A tyrosine in a surface loop stands out at this site on the target, an ATP-binding protein, amid acidic side chains, a lysine and a patch of alanines and prolines. The binder is a 122-residue nanobody.

Target sequence: MKFRSILAGATALALLATSAFATDYLGGAVKSTDIGGKMVLTDANGMTLYTFDKDTNGDGKSVCNDDCAAKWPPLAADAGAAAEGDFTLVTRDDGSTMWAYKGWPLYYWYEDTAPGDISGDGVGGVWHLAIE

Starting nanobody: EVQVVESGGGLVQPGGSLRLSCAASGFSFDIRLVAFGWYRQAPGNQHERVAIIGRNGWTSYPDSVKGRFTISRDNAKNTGYLQMNSLKSEDTAVYYCATLFFTDDNDSIKYWGQGTQVTVSS

Folding the sequences together gives this model.
């Protein structure tokens, strides 16, 4: 009566690393998240980041200041922050510092109210999701 | 109709303080209040922006006032404020509040108050 086959054929349910949909950068201050099949950059809270076509790639400047920045606030960098990987620093006209990704300054859209909102994509034809 | 009303100007000695207020009202639901800005104009000069605050709390100041002026807003009251400390004679000007709105068609519209005089004199 009764086999004592310890069929631990449990089988290593290979935990296929299916959890690699988000990547943290800058210690979690920036994340890459799958939104609609695109790897979109967000802040730590999941708020979508955007790039502006009128910026010049890699020149260390932002042309979205004043009224523009009230609608598209910059992704602020802490005082003393240092460049890391593809993330570099931009000094704004007011002397504050913001992050850029692959030379493109990163911004919020003021109408986005919740993580995963992407309502700034395509605004004015010059605003785009920041894509990894 | 959008109305923008400033208050709080006056005469103050150098080193003194003033607090300006800017109340926005009368706007329809098809435009959204985005930002308050404070501008000033002394006789013979062009307008100079001295502060701006966005709906999410982002602020910006030029070097001429940075550290002395602080902009704030109360979103429930649709009111912006400018706290001006350590006032200097060169701060003497008419101060204007500007309100920036965004329409459903992605246009920006700016409405101005009538101005309030600030005079810094010993």
């Amino acid at each position: 009566m009764k086999f004592r086959s310890i069929l631990a054929g449990a089988t290593a349910l290979a935990l296929l690393a299916t959890s690699a949909f988000a990547t943290d950068y800058l210690g979690g201050a920036v994340k890459s998240t799958d939104i609609g099949g695109k790897m979109v950059l967000t802040d730590a809270n999941g708020m979508t980041l955007y790039t502006f076509d009128k910026d010049t790639n890699g020149d260390g400047k932002s042309v979205c200041n004043d009224d523009c920045a009230a609608k598209w606030p910059p992704l602020a960098a802490d005082a003393g922050a240092a460049a890391e990987g593809d993330f570099t620093l931009v000094t704004r006209d007011d002397g504050s510092t913001m992050w850029a990704y692959k030379g493109w300054p990163l911004y919020y859209w003021y109408e986005d109210t919740a993580p995963g909102d992407i309502s700034g994509d395509g605004v004015g034809g010059v605003w785009h999701l920041a894509i990894e | 109709e959008v109305q923008v009303v400033e208050s709080g100007g006056g005469l103050v000695q150098p080193g003194g303080s003033l607090r300006l207020s800017c109340a926005a009202s009368g706007f329809s639901f098809d435009i959204r209040l985005v930002a308050f800005g404070w501008y000033r104009q002394a006789p013979g000069n062009q307008h100079e922006r001295v502060a701006i605050i966005g709906r999410n709390g982002w602020t910006s100041y030029p070097d001429s006032v940075k550290g002395r002026f602080t902009i704030s807003r109360d979103n429930a009251k649709n009111t912006g404020y400018l706290q001006m400390n350590s006032l200097k004679s060169e701060d003497t000007a008419v101060y204007y509040c500007a309100t920036l709105f965004f329409t459903d068609d992605n246009d920006s519209i700016k409405y101005w108050g009538q101005g309030t005089q600030v005079t810094v004199s010993s």

Nothing here is measured: structures and binding effects alike are computational predictions. Numbering runs sequentially along each chain, not by an antibody scheme, which makes that tyrosine target Y110. Each design adds one mutation to the parent, the best nanobody so far.

## Design 1: R55Y

Q: Binder R55, in CDR2, lies against target Y110 and hydrogen-bonds to its backbone. Would R55Y tighten or loosen the grip on the target?

A: Loosen it, the prediction says. The variant has no reliably modelled pose. Perhaps a rigid ring cannot follow the path of arginine's flexible chain.

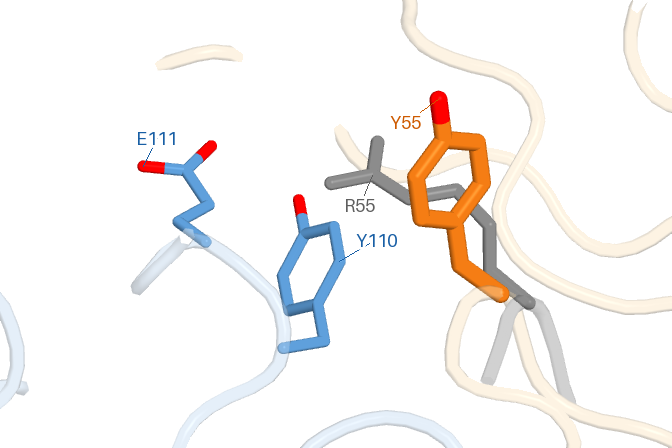
R55Y near target Y110 and E111, with the old side chain gray, the new one orange and target residues blue. These views use one predicted model apiece and draw its polar contacts as dashes; the description keeps to bonds found in a majority of the models.

## Design 2: W58S

Q: Binder W58, also in CDR2, covers target D66, A69, A70, P73 and P74. Would the W58S variant outcompete the parent?

A: No, it is predicted to lose, and its placement is uncertain. Alanines and prolines offer a nonpolar surface that suits a broad ring, and serine is probably too small and polar to cover it.

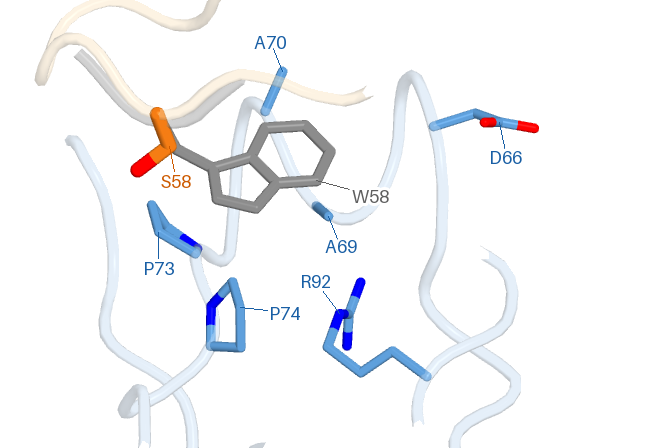
W58S laid onto the parent's pose, with target D66, A69, A70, P73, P74 and R92.

## Design 3: F102L

Q: In CDR3, binder F102 nestles against target K71, W109 and Y110. What is your verdict on F102L: a help, a hindrance, or neither?

A: A predicted hindrance, with no dependable pose to inspect. Leucine is still hydrophobic, so the size or flatness of the ring may be what these neighbours require.

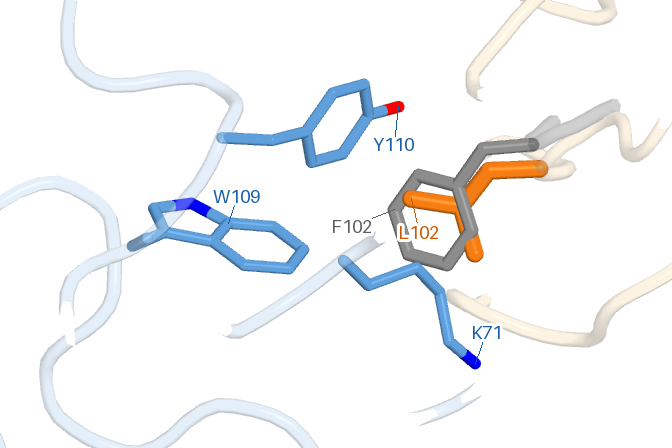
F102L with target K71, W109 and Y110.

## Design 4: V34L

Q: Binder V34, in CDR1, touches target A70, K71 and Y110. Tighter or looser binding after V34L?

A: Looser, as computed. No clear binding arrangement emerges, but the longer leucine could be crowding a space that fits valine.

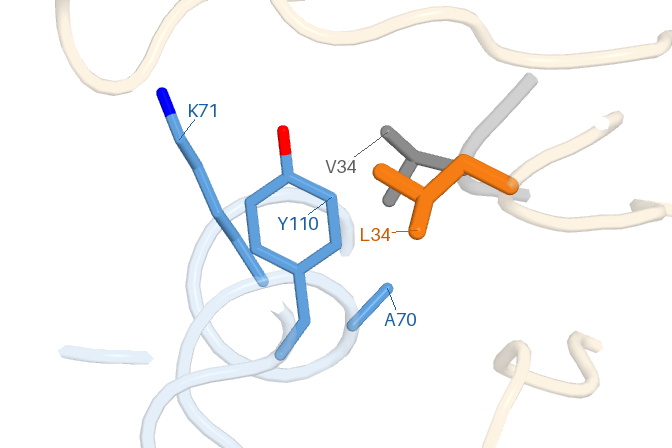
V34L with target A70, K71 and Y110.

## Design 5: S108D

Q: Binder S108, in CDR3, hydrogen-bonds to K71 on a target helix. Would S108D tighten or loosen the grip?

A: Tighten it, by a large predicted margin. D108 forms a salt bridge with K71, and binder N56 shifts its contact from target P73 to Y110. Giving the positive lysine a negative partner likely explains the gain. This design becomes the parent.

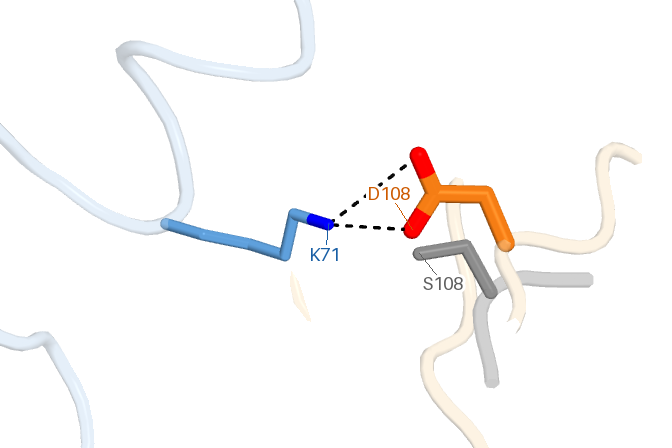
S108D with target K71.

## Design 6: N56L

Q: Binder N56, in CDR2, now rests against target Y110. Would the N56L variant outcompete the parent?

A: No, it is expected to lose. Leucine touches the same tyrosine, so the contacts do not explain the drop. N56 stays.

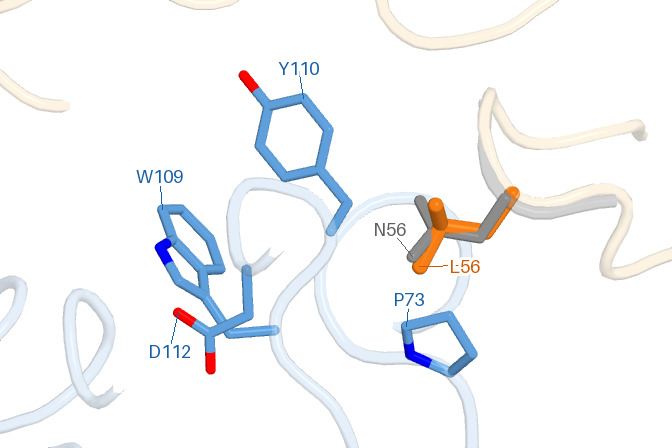
N56L with target P73, W109, Y110 and D112.

## Design 7: N106D

Q: Binder N106, in CDR3, only grazes target G124. Is N106D a help, a hindrance, or neither?

A: Neither, really, in the prediction. Aspartate brushes target V123 and G124, which offer no charged side chain to pair with, so the new charge probably has little to do. The parent is unchanged.

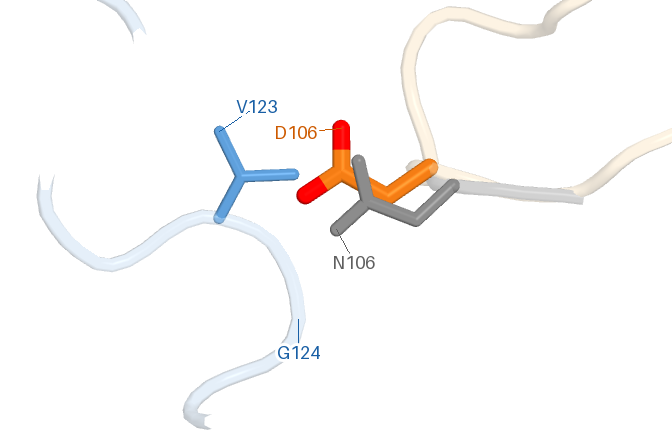
N106D with target V123 and G124.

## Design 8: D108Q

Q: Binder D108 holds a salt bridge with target K71. Tighter or looser binding after D108Q?

A: Far looser, by prediction, and the variant cannot be placed with confidence. Glutamine, like the original serine, can hydrogen-bond but is neutral. Both trail aspartate badly, which suggests that the charge matters.

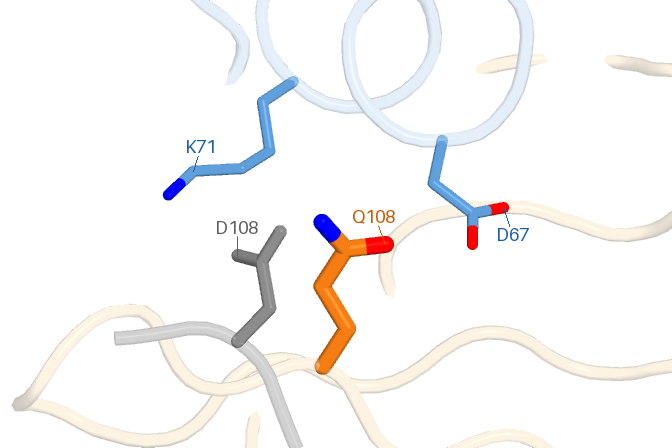
D108Q with target D67 and K71.

## Design 9: K110Y

Q: Binder K110, in CDR3, makes a salt bridge with target D67. Would K110Y tighten or loosen the grip?

A: Loosen it greatly, according to the computation, which yields no trustworthy pose. Tyrosine cannot balance the aspartate's charge, and losing that pairing is the likely cost.

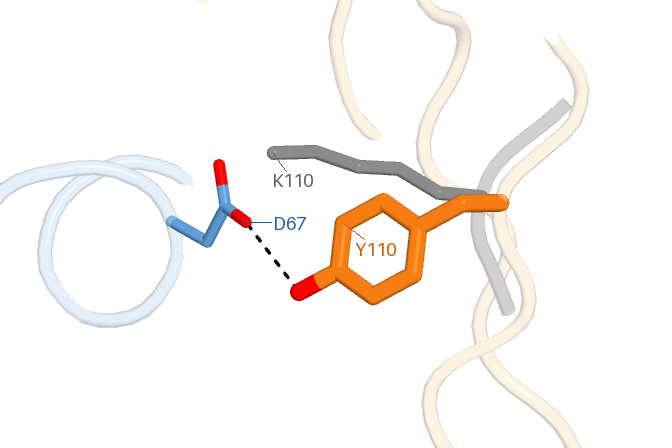
Binder K110Y with target D67.

## Design 10: W58V

Q: In the current parent, binder W58 spans target A69, A70, P73 and P74. Would the W58V variant outcompete it?

A: No, it is predicted to lose heavily, with its pose unresolved. Nonpolar valine falls short as polar serine does, so the patch seems to need tryptophan's breadth.

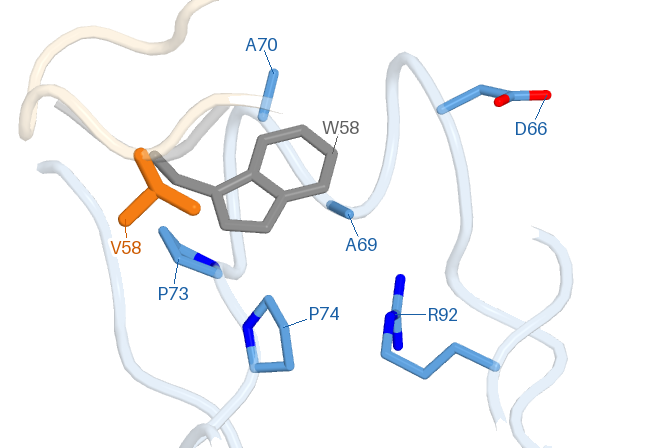
W58V laid onto the parent's pose, with target D66, A69, A70, P73, P74 and R92.

## Design 11: N56M

Q: Binder N56 leans on target Y110. What is your verdict on N56M: a help, a hindrance, or neither?

A: A hindrance, as modelled. Methionine keeps the Y110 contact and also reaches target P73 and Y108. These contacts leave the loss unexplained, and show that touching more of the target need not improve a design.

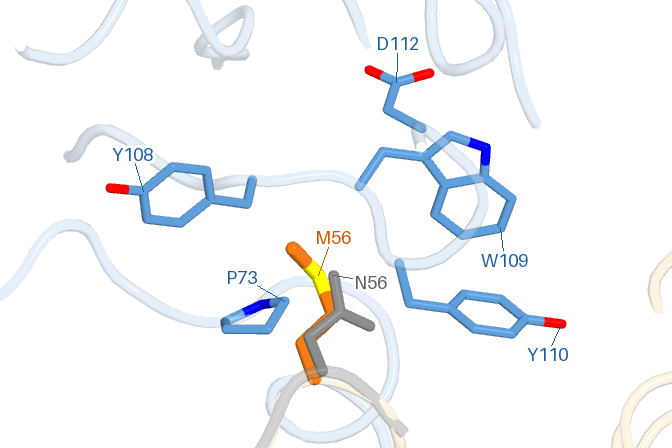
N56M with target P73, Y108, W109, Y110 and D112.

## Design 12: N56F

Q: N56F replaces the same binder asparagine, beside target Y110, with an aromatic residue. Tighter or looser binding?

A: Much looser, the prediction says. No convincing pose results. The stiff, bulky ring may be harder to accommodate than leucine or methionine.

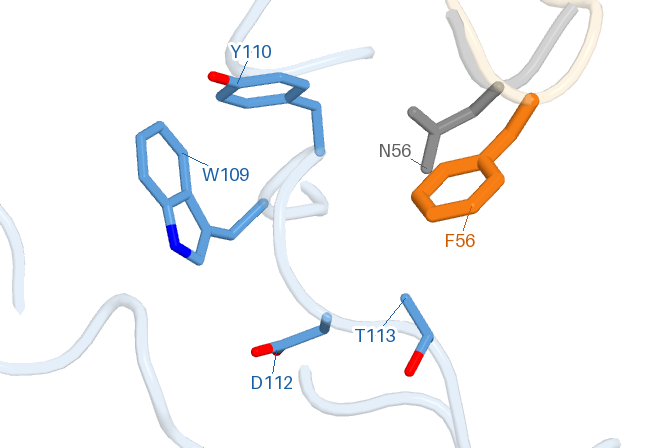
N56F with target W109, Y110, D112 and T113.

## Design 13: R55K

Q: Binder R55 lies along target Y110 in the parent. Would R55K tighten or loosen the grip?

A: Tighten it, as computed. Lysine meets the same tyrosine, so the contacts give no clear reason. Given the earlier loss with R55Y, a slim, flexible, positive side chain may fit best. The new parent carries K55 along with D108.

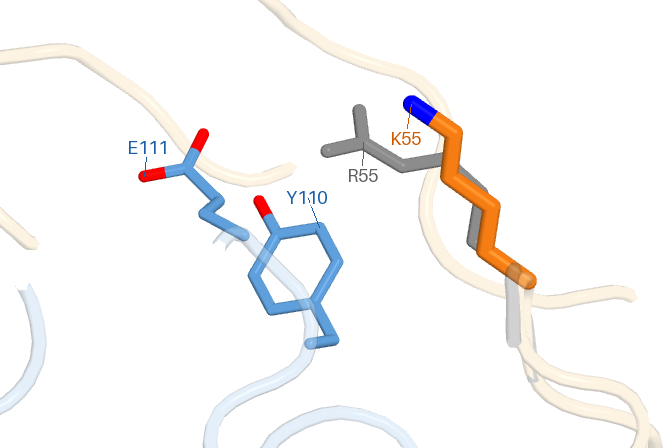
R55K with target Y110 and E111.

## Design 14: N56L

Q: Binder N56 still touches target Y110, but now has K55 as its neighbour. Would the N56L variant outcompete this parent?

A: Plausibly not; they look evenly matched in the prediction. Leucine again touches Y110. The same mutation loses beside R55, so its effect may depend on the neighbouring side chain. N56 is kept.

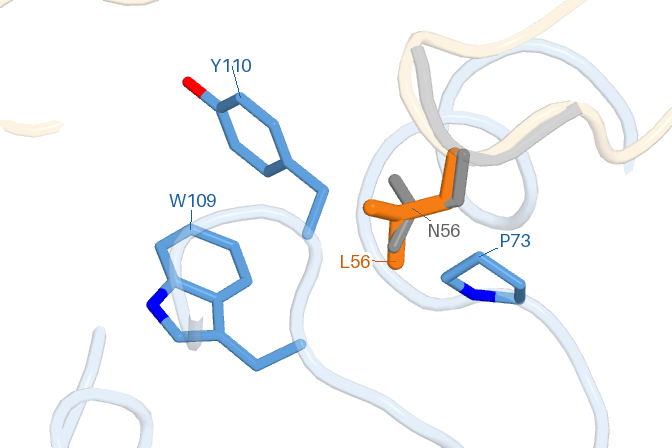
N56L with target P73, W109 and Y110.

## Design 15: F29S

Q: Binder F29, in CDR1, makes no consistent contact with the target. Is F29S a help, a hindrance, or neither?

A: A predicted help. Serine has no lasting contact either, and binder V34 stops touching target K71. The contacts do not account for the gain, though removing a bulky ring might let CDR1 settle differently. S29 joins the parent.

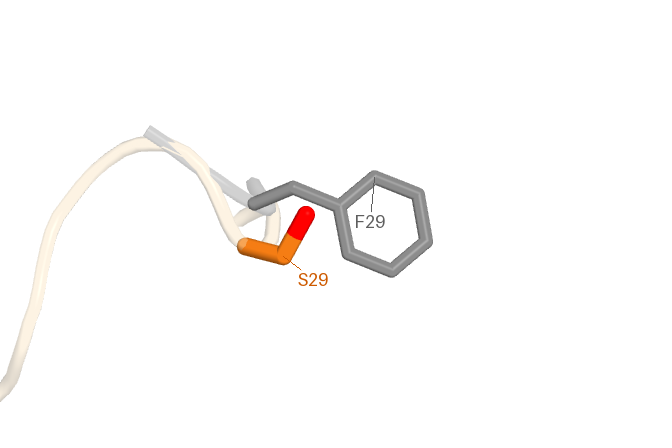
F29S, with no target residue close enough to be drawn.

## Design 16: K110N

Q: Binder K110 retains its salt bridge with target D67. Tighter or looser binding after K110N?

A: Far looser, as modelled. Asparagine hardly reaches D67. Elsewhere, binder R49 loses its close packing against target D66, and binder V34 regains contact with target K71. As with K110Y, the missing positive charge is the probable cause, and the parent keeps K110.

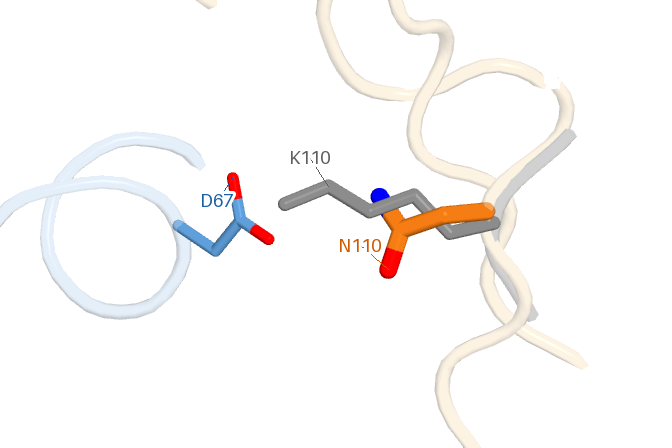
Binder K110N with target D67.

## What this target wants

The best design combines F29S, R55K and S108D, and is predicted to bind far better than the start, with a confidently modelled interface.

Final nanobody: EVQVVESGGGLVQPGGSLRLSCAASGFSSDIRLVAFGWYRQAPGNQHERVAIIGKNGWTSYPDSVKGRFTISRDNAKNTGYLQMNSLKSEDTAVYYCATLFFTDDNDDIKYWGQGTQVTVSS

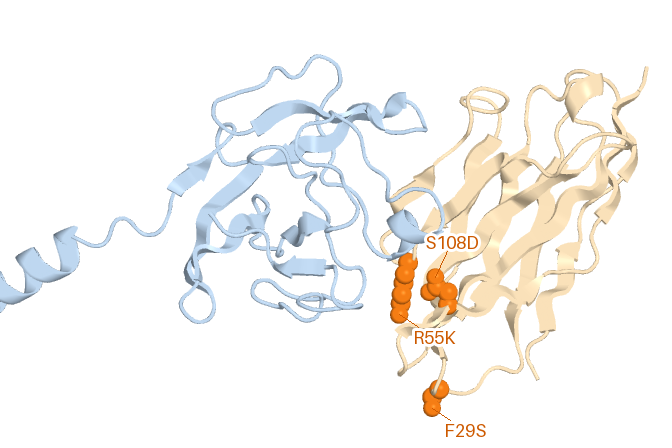
The whole final complex, with the target pale blue, the binder pale orange and the side chains that differ from the start as orange spheres.

The predictions favor matched charges between CDR3 and the target's helical stretch: aspartate at binder position 108 for target K71, and lysine at binder position 110 for target D67. Every neutral residue tried at either position fares far worse.

They also favor large aromatic rings at two places, binder W58 over target A69, A70, P73 and P74, and binder F102 against target K71, W109 and Y110. Around target Y110, the preferred binder residues are a compact V34, a flexible K55 and N56, which leucine at best equals. Away from the contact surface, serine is preferred to phenylalanine at binder position 29.

In the final model, binder R32 also pairs with target E111, binder R49 pairs with target D66 and D67, and binder S60 and K66 hydrogen-bond to target D94. Binder I52 and L100 rest against target D66 and D67, respectively. No mutation tests the importance of these residues.

The predictions argue against neutralizing binder positions 108 or 110, shrinking the rings at 58 or 102, lengthening 34 to leucine, or placing an aromatic ring at 55 or 56.